Refining a minibinder against an archaeal FAD/NAD(P)-binding protein

The surface this binder covers is a target helix flanked by strands and loops, with a hydrophobic patch bordered by charged and polar side chains. It belongs to an FAD/NAD(P)-binding domain-containing protein from a Euryarchaeota archaeon. All structures and outcomes here are computed, and none has been measured in the laboratory.

The target sequence, possibly one domain of the protein: MKKVIVLGNTLDALSAAHYILDTCRNTEIQLIAETAEIGLSAEAPGIFKKWPPCPNHWISDMKSQTPNKESTAVRRSWFEKALAIQLSNRGCNIQLKTRVSTITPDQIHVVGAGAIGTSTIHYDVILDFRQHIIGPEWFGGIISSRLEAPEEISGIRSDGTTEVWINQESEHVNNWIQTTTWNGEDPRNALIQDIEEGIFKARSKVDTIIQPSDSR

The starting binder, of 65 residues: GEYEYLREEVRELVEEFRRKGKRYSDDEIERLADKMYDILSKYLPSNDINLIFRFFDYFERYLFR

Predicted structure:
């Protein structure tokens, strides 16, 4: 049984954990998040070209937020939470409100208010998603009707609202229901790029995870 | 009993956050999540991750679009 630790609460971390469960047998995965939950603080773009943007078995039932035939965006927080729920259902141990204080070659020391409190966790493989390159700032949010400006980056959500992202405020968009900012390179591709980054980093560890530890 | 007290604390927190309007900073969202977790941990097993996530999922639709 290989012990894998994933550090982080973001879409790439979730995707990496799901990918390891898909490709590696006899693996125990713990995901360590400093935050009190997963998804809610993810005010990132949810624009997609094809639903689902990952294997369907990674996604728990999203109910009313489930994209329909007309949808080109999903609420990012609901999507990430659906992945986290399914990750737990698939046997990943998720540790909330847990901070890593020390990493050594074969163990981590954690502290926090979460279920495992202050403890030491032994691991065979670690994937660390806590640090990200900060890209340009984007202004975005939700409007009640479809945006008719084709040059704007936008997507239609299942509830009929439109998610919009702009590099700077635009006079074409003045009826915001909700606004936010996001730092990244490309709102149009952020969702799929985060998933692919998680898969890429997980794939780099697959050979280590599946190798017998008793090789001499 | 404790279930009604849990619902009342959650409602009060949700209403506090809703009065802030249409824009939330990362710090405000993190504060909400921390306070919600503290409330939930009084009444729910802290190792019941799916139940914790279902509470966050449930009230989130009243706060965000």
């Amino acid at each position: 049984m290989k012990k894998v630790i994933v550090l982080g609460n973001t879409l790439d971390a979730l995707s990496a954990a799901h990918y390891i469960l898909d490709t590696c047998r006899n693996t125990e995965i713990q995901l360590i998040a400093e935050t009190a939950e997963i998804g809610l603080s993810a005010e990132a773009p949810g624009i997609f070209k094809k639903w689902p943007p990952c294997p369907n078995h990674w996604i728990s039932d999203m109910k009313s937020q489930t994209p329909n035939k007309e949808s080109t965006a999903v609420r990012r927080s609901w999507f990430e939470k659906a992945l986290a729920i399914q990750l737990s259902n698939r046997g990943c141990n998720i540790q909330l409100k847990t901070r890593v204080s020390t990493i050594t070659p074969d163990q981590i020391h954690v502290v926090g208010a979460g279920a495992i409190g202050t403890s030491t966790i032994h691991y065979d493989v670690i994937l660390d998603f806590r640090q990200h390159i900060i890209g340009p700032e984007w202004f975005g949010g939700i409007i009640s009707s479809r945006l008719e400006a084709p040059e704007e980056i936008s997507g239609i959500r299942s509830d009929g609202t439109t998610e919009v992202w702009i590099n700077q405020e635009s006079e074409h968009v003045n009826n915001w229901i909700q606004t936010t900012t996001w730092n990244g390179e490309d709102p149009r591709n952020a969702l799929i790029q985060d998933i692919e980054e998680g898969i890429f980093k997980a794939r780099s560890k697959v050979d280590t995870i599946i190798q017998p530890s008793d090789s001499r | 009993g404790e279930y009604e007290y849990l619902r009342e604390e959650v409602r009060e927190l949700v209403e506090e956050f809703r009065r802030k309007g249409k824009r939330y900073s990362d710090d405000e969202i993190e504060r909400l999540a921390d306070k919600m977790y503290d409330i939930l941990s009084k009444y729910l097993p802290s190792n019941d991750i799916n139940l914790i996530f279902r509470f966050f999922d449930y009230f989130e639709r009243y706060l965000f679009r």

Each variant is made from the running best, initially this starting binder.

What does p.Phe53Leu do in the binder's third helix, where the ring lies against target Ile38, Lys81, Ala84, Ile85, Ile94 and Leu96? Predicted binding is improved, and this variant becomes the running best. Leucine keeps only Ala84 as a neighbour, while binder Asn50 gains a hydrogen bond to the backbone of target Ile85. The smaller side chain may let the helix settle more comfortably.

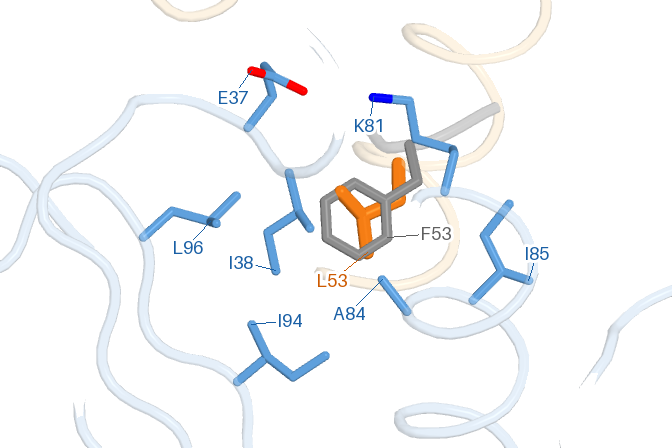
The p.Phe53Leu mutation near target Lys81, Ala84 and Ile85, with the old side chain gray, the new one orange and target residues blue. Each close-up shows one of several predicted models, with close polar atoms joined by dashes; the text follows the consensus of the predictions, so the two can differ.

Binder Asp34, in the second helix, forms a salt bridge with target Lys97. Binder Glu60, in the third, forms one with target Lys81, beside Leu40 and the like-charged Glu37. What follows from p.Asp34Gln/p.Glu60Leu? The predicted effect is strongly negative, and the binder cannot be placed reliably. Losing the charges that pair with the lysines is a plausible cause, though neither mutation is tested alone.

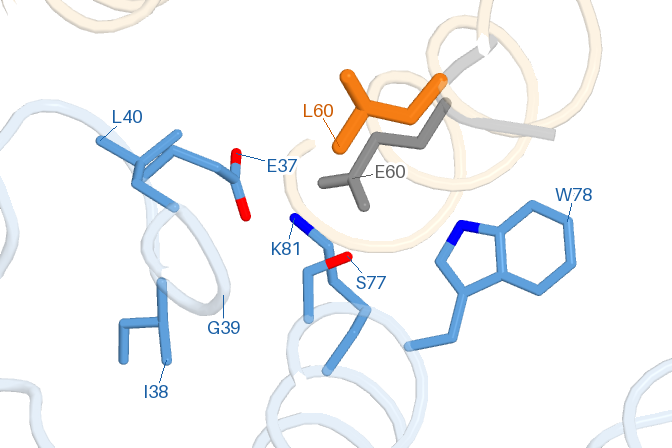
The p.Glu60Leu mutation among target Glu37, Leu40, Ser77 and Lys81.

How about p.Phe56His/p.Arg61Ile in the third helix, where phenylalanine touches target Glu37 and Lys81, and arginine meets target Gln65 near the positive Lys63? Predicted binding is greatly reduced. Histidine retains only Glu37, isoleucine finds no lasting partner, and the binder shifts, losing contacts elsewhere. Together the mutations probably remove support that positions the helix.

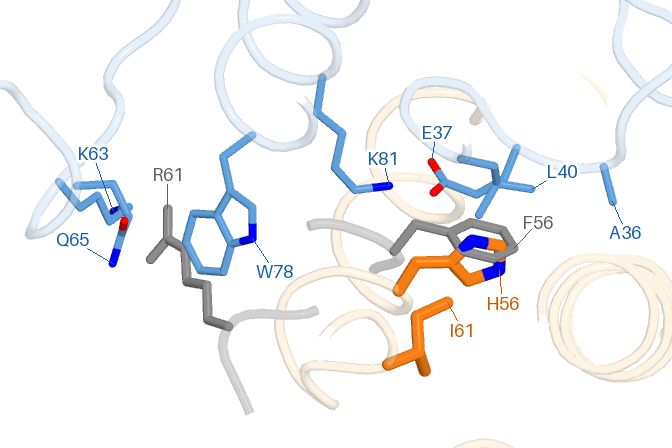
The p.Phe56His/p.Arg61Ile pair with target Glu37, Lys63, Gln65 and Lys81.

Binder Asn50, also in the third helix, hydrogen-bonds to target Asn89 and the Ile85 backbone. What happens with p.Asn50Phe? It is predicted to be very harmful, and no dependable binding arrangement emerges. Phenylalanine cannot make those bonds and may be too bulky here.

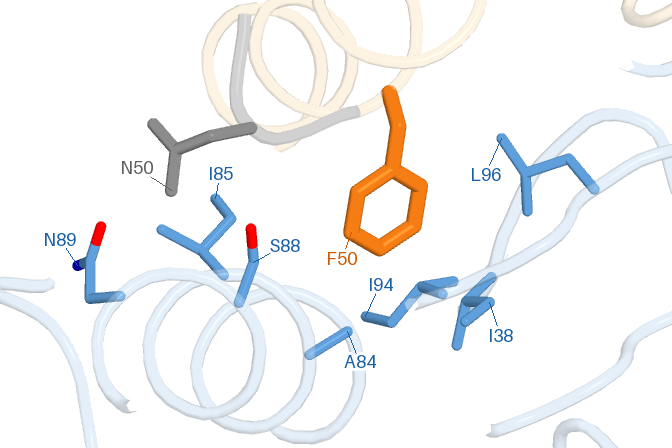
The p.Asn50Phe variant laid onto the earlier design's pose, near target Ile85, Ser88 and Asn89.

What comes of p.Ser46Lys/p.Arg61Lys, replacing a loop serine that grazes target Ala115 and the arginine beside target Gln65? The predicted effect is positive, and both mutations join the running best. Binder Lys46 rests against Ala115 and hydrogen-bonds to the backbone of target Ala113, while binder Lys61 only brushes Gln65. Binder Glu60 gains a bond to target Ser77, although binder Asn50 loses its backbone bond. The longer reach at position 46 may contribute, but the credit belongs to the pair.

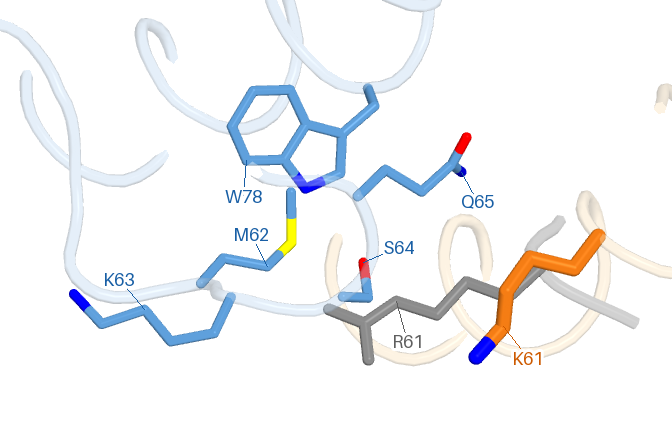
The p.Arg61Lys mutation beside target Lys63, Gln65 and Trp78.

How does p.Phe56Val fare, replacing the ring against target Glu37 and Lys81? Predicted binding is reduced. Valine touches the same residues, so the contacts alone do not explain this; perhaps the broad ring covers their side chains more fully.

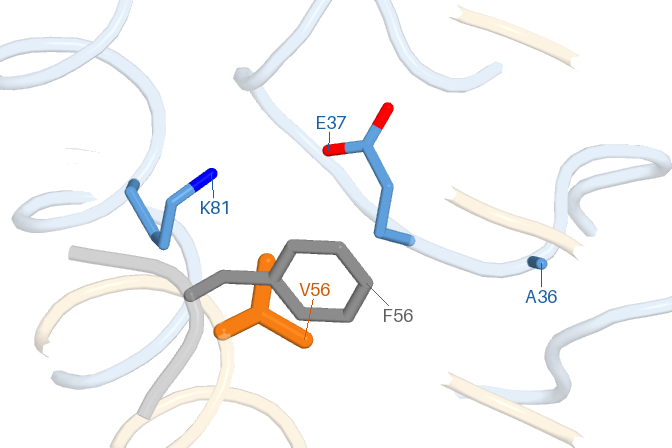
The p.Phe56Val mutation with target Ala36, Glu37 and Lys81.

Binder Arg18, in the first helix, has no stable target partner, whereas Phe64, in the binder's terminal loop, touches target Leu40, Arg75 and Gln178. Where does p.Arg18Lys/p.Phe64Tyr lead? Predicted binding is essentially unchanged, and the running best stays. Lysine likewise makes no lasting contact, and tyrosine keeps Arg75 and Gln178 while losing Leu40. Both mutations apparently preserve enough of the original chemistry.

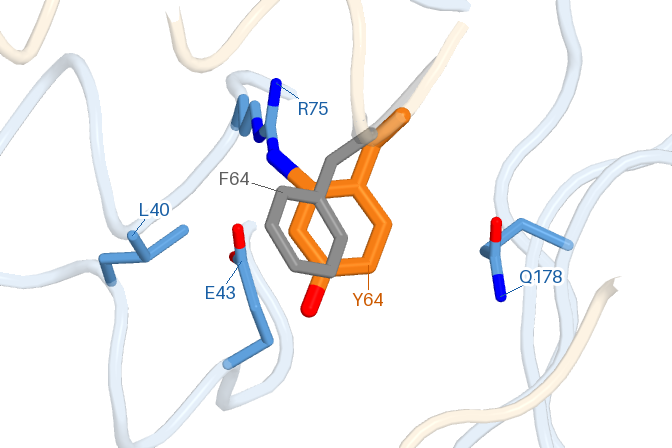
The p.Phe64Tyr mutation near target Leu40, Glu43, Arg75 and Gln178.

And what of p.Phe64Tyr alone, starting from those same ring contacts? It is predicted to be harmless but brings no clear gain, so it is not kept. Tyrosine adds a hydrogen bond to target Glu43, while the backbone of binder Arg65 loses its bonds to target Arg157 and Gln178. Gains and losses may cancel.

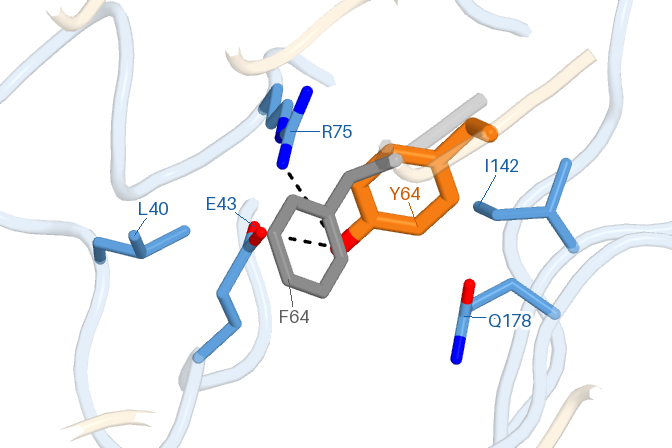
The p.Phe64Tyr mutation with target Glu43, Arg75, Ile142 and Gln178.

Binder Ile49, in the third helix, sits against target Ser88, Ile94 and Leu96. What does p.Ile49Leu bring? Predicted binding is sharply reduced. Leucine keeps Ile94 and Leu96 but loses Ser88, and binder Leu53 loses touch with target Glu37. These small changes hardly explain so large an effect, though the patch may prefer isoleucine's branching close to the backbone.

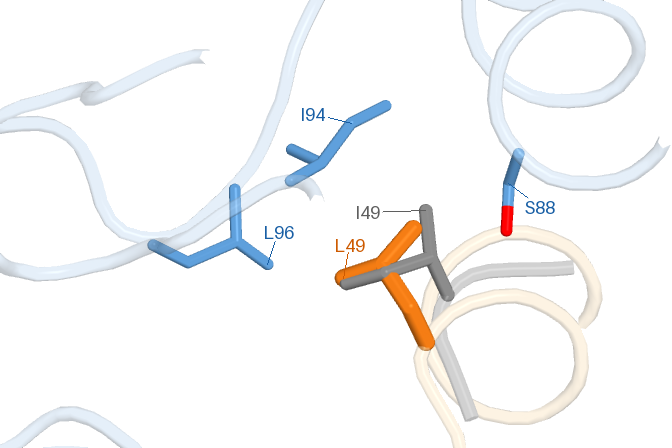
The p.Ile49Leu mutation against target Ser88, Ile94 and Leu96.

What about p.Lys46Asn/p.Asn50Phe, where the lysine engages target Ala113 and Ala115, and the original asparagine touches target Ile85 and bonds to Asn89? The pair is predicted to be very harmful, leaving the binder's placement uncertain. Phenylalanine at position 50 does this alone in an earlier variant, so it may suffice here too.

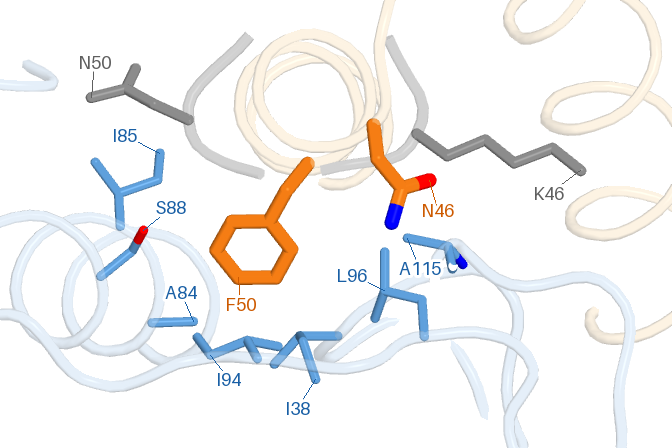
The p.Lys46Asn/p.Asn50Phe variant laid onto the earlier design's pose, near target Ile85, Ser88 and Ala115.

Binder Tyr37, in the second helix, lies across target Ala36, Leu96 and Lys97. How does p.Tyr37Gly/p.Phe64Gln turn out, also replacing the ring beside target Leu40, Arg75 and Gln178? The predicted effect is strongly negative, with no trustworthy model of the complex. Removing both rings probably costs much packing, and glycine may also loosen the helix.

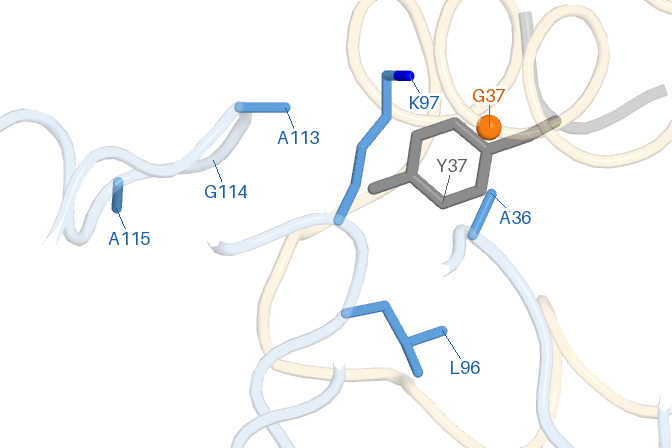
The p.Tyr37Gly mutation beside target Ala36, Leu96 and Lys97.

Binder Tyr24, in a loop, makes no persistent target contact, while binder Glu60 engages target Leu40, Ser77 and Lys81. What is the result of p.Tyr24Asp/p.Glu60Tyr? Predicted binding is reduced. The new tyrosine leans on target Glu37 and Lys81 without the former salt bridge or hydrogen bond, and binder Arg65 loses backbone bonds. This suggests that glutamate suits the site, although position 24 may contribute.

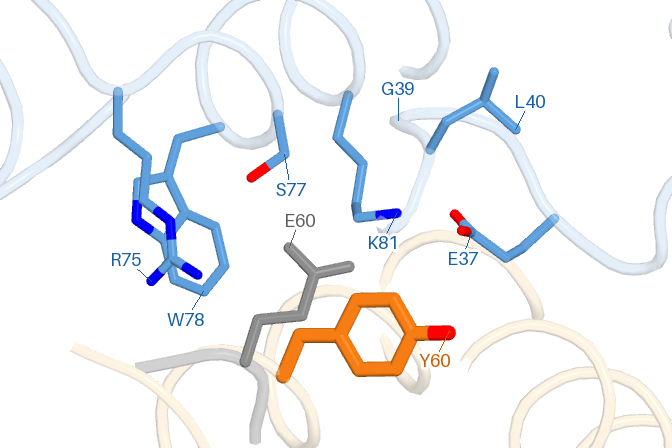
The p.Glu60Tyr mutation among target Glu37, Leu40, Ser77 and Lys81.

What happens under p.Tyr37Ile/p.Phe56Glu, exchanging the ring over target Ala36, Leu96 and Lys97 and the one against target Glu37 and Lys81? It is predicted to be very harmful, and no reliable pose is found. Lost aromatic surface and repulsion between the new glutamate and target Glu37 are both possible causes.

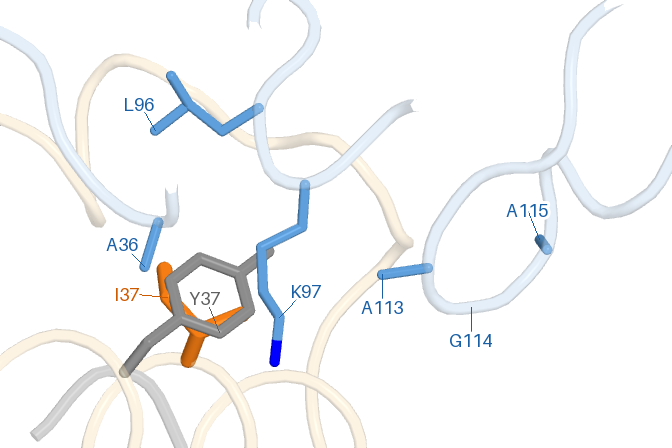
The p.Tyr37Ile mutation with target Ala36, Leu96 and Lys97.

Binder Arg23, in a loop, touches target Phe139 and Thr179 and forms a salt bridge with target Glu169. How does p.Arg23Gln/p.Tyr37Phe do, also altering the ring on target Ala36, Leu96 and Lys97? The predicted effect is negative. Glutamine hydrogen-bonds to Thr179 but gives up the other partners, while phenylalanine keeps tyrosine's neighbours. The cost could lie in the arginine's lost contacts or the missing hydroxyl.

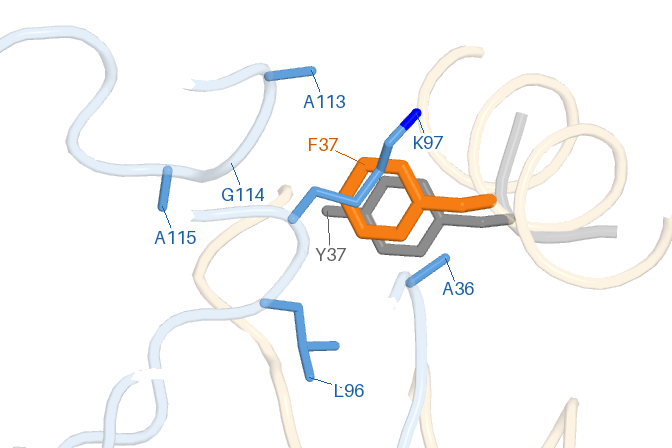
The p.Tyr37Phe mutation against target Ala36, Leu96 and Lys97.

What does p.Phe64Leu do where the ring meets target Leu40, Arg75 and Gln178? It is predicted to be harmful. That packing disappears, and leucine makes only a backbone hydrogen bond to Arg75. Since tyrosine is tolerated, an aromatic ring seems to be what matters.

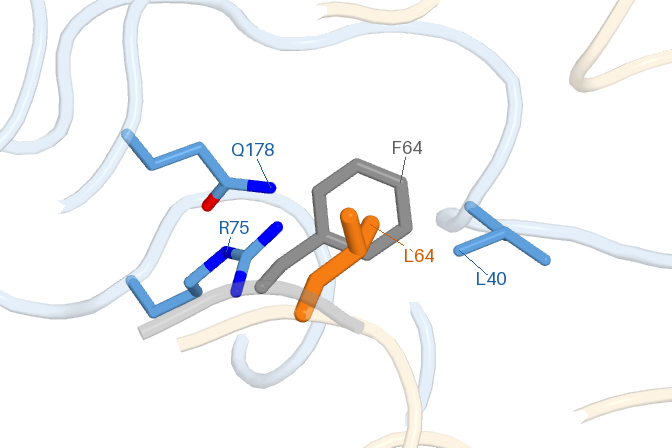
The p.Phe64Leu mutation near target Leu40, Arg75 and Gln178.

Binder Lys22 hydrogen-bonds to the backbone of target Trp176, and its loop neighbour Arg23 engages target Phe139, Glu169 and Thr179. What follows from p.Lys22Pro/p.Arg23Asn? Predicted binding is improved, and this variant becomes the running best. The proline backbone bonds to target Gln178, and asparagine bonds to both the backbone and side chain of Thr179. Proline may stiffen the loop while asparagine fits it to the target strand, but their contributions are not separated.

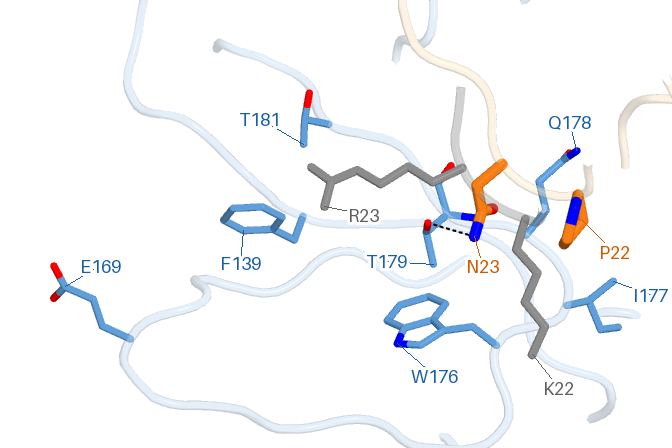
The p.Lys22Pro/p.Arg23Asn pair with target Glu169, Trp176, Gln178 and Thr179.

The overall best carries p.Lys22Pro/p.Arg23Asn/p.Ser46Lys/p.Phe53Leu/p.Arg61Lys. Its predicted binding is greatly improved over the start, and its interface is modelled with confidence.

Its sequence: GEYEYLREEVRELVEEFRRKGPNYSDDEIERLADKMYDILSKYLPKNDINLILRFFDYFEKYLFR

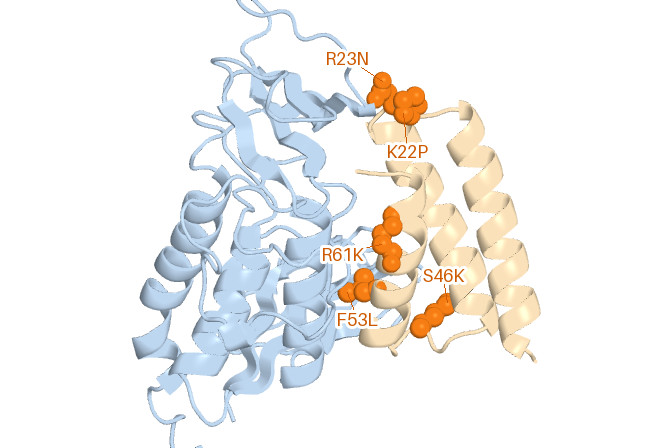
The whole final complex, with the target pale blue, the binder pale orange and side chains that differ from the start as orange spheres.

What, then, does this target want from a binder? Over the hydrophobic patch, the predictions favor isoleucine at binder position 49 and leucine at 53, with a small polar asparagine at 50 facing target Asn89. They favor phenylalanine at 56 and an aromatic ring at 64. On the less direct evidence of paired mutations, they also favor tyrosine at 37, acidic residues at 34 and 60 opposite the target's lysines, lysines at 46 and 61, and proline with asparagine at 22 and 23. They argue against phenylalanine at 50, shrinking the rings at 37, 56 or 64, removing the acidic pair, and assuming that leucine can stand in for isoleucine at 49.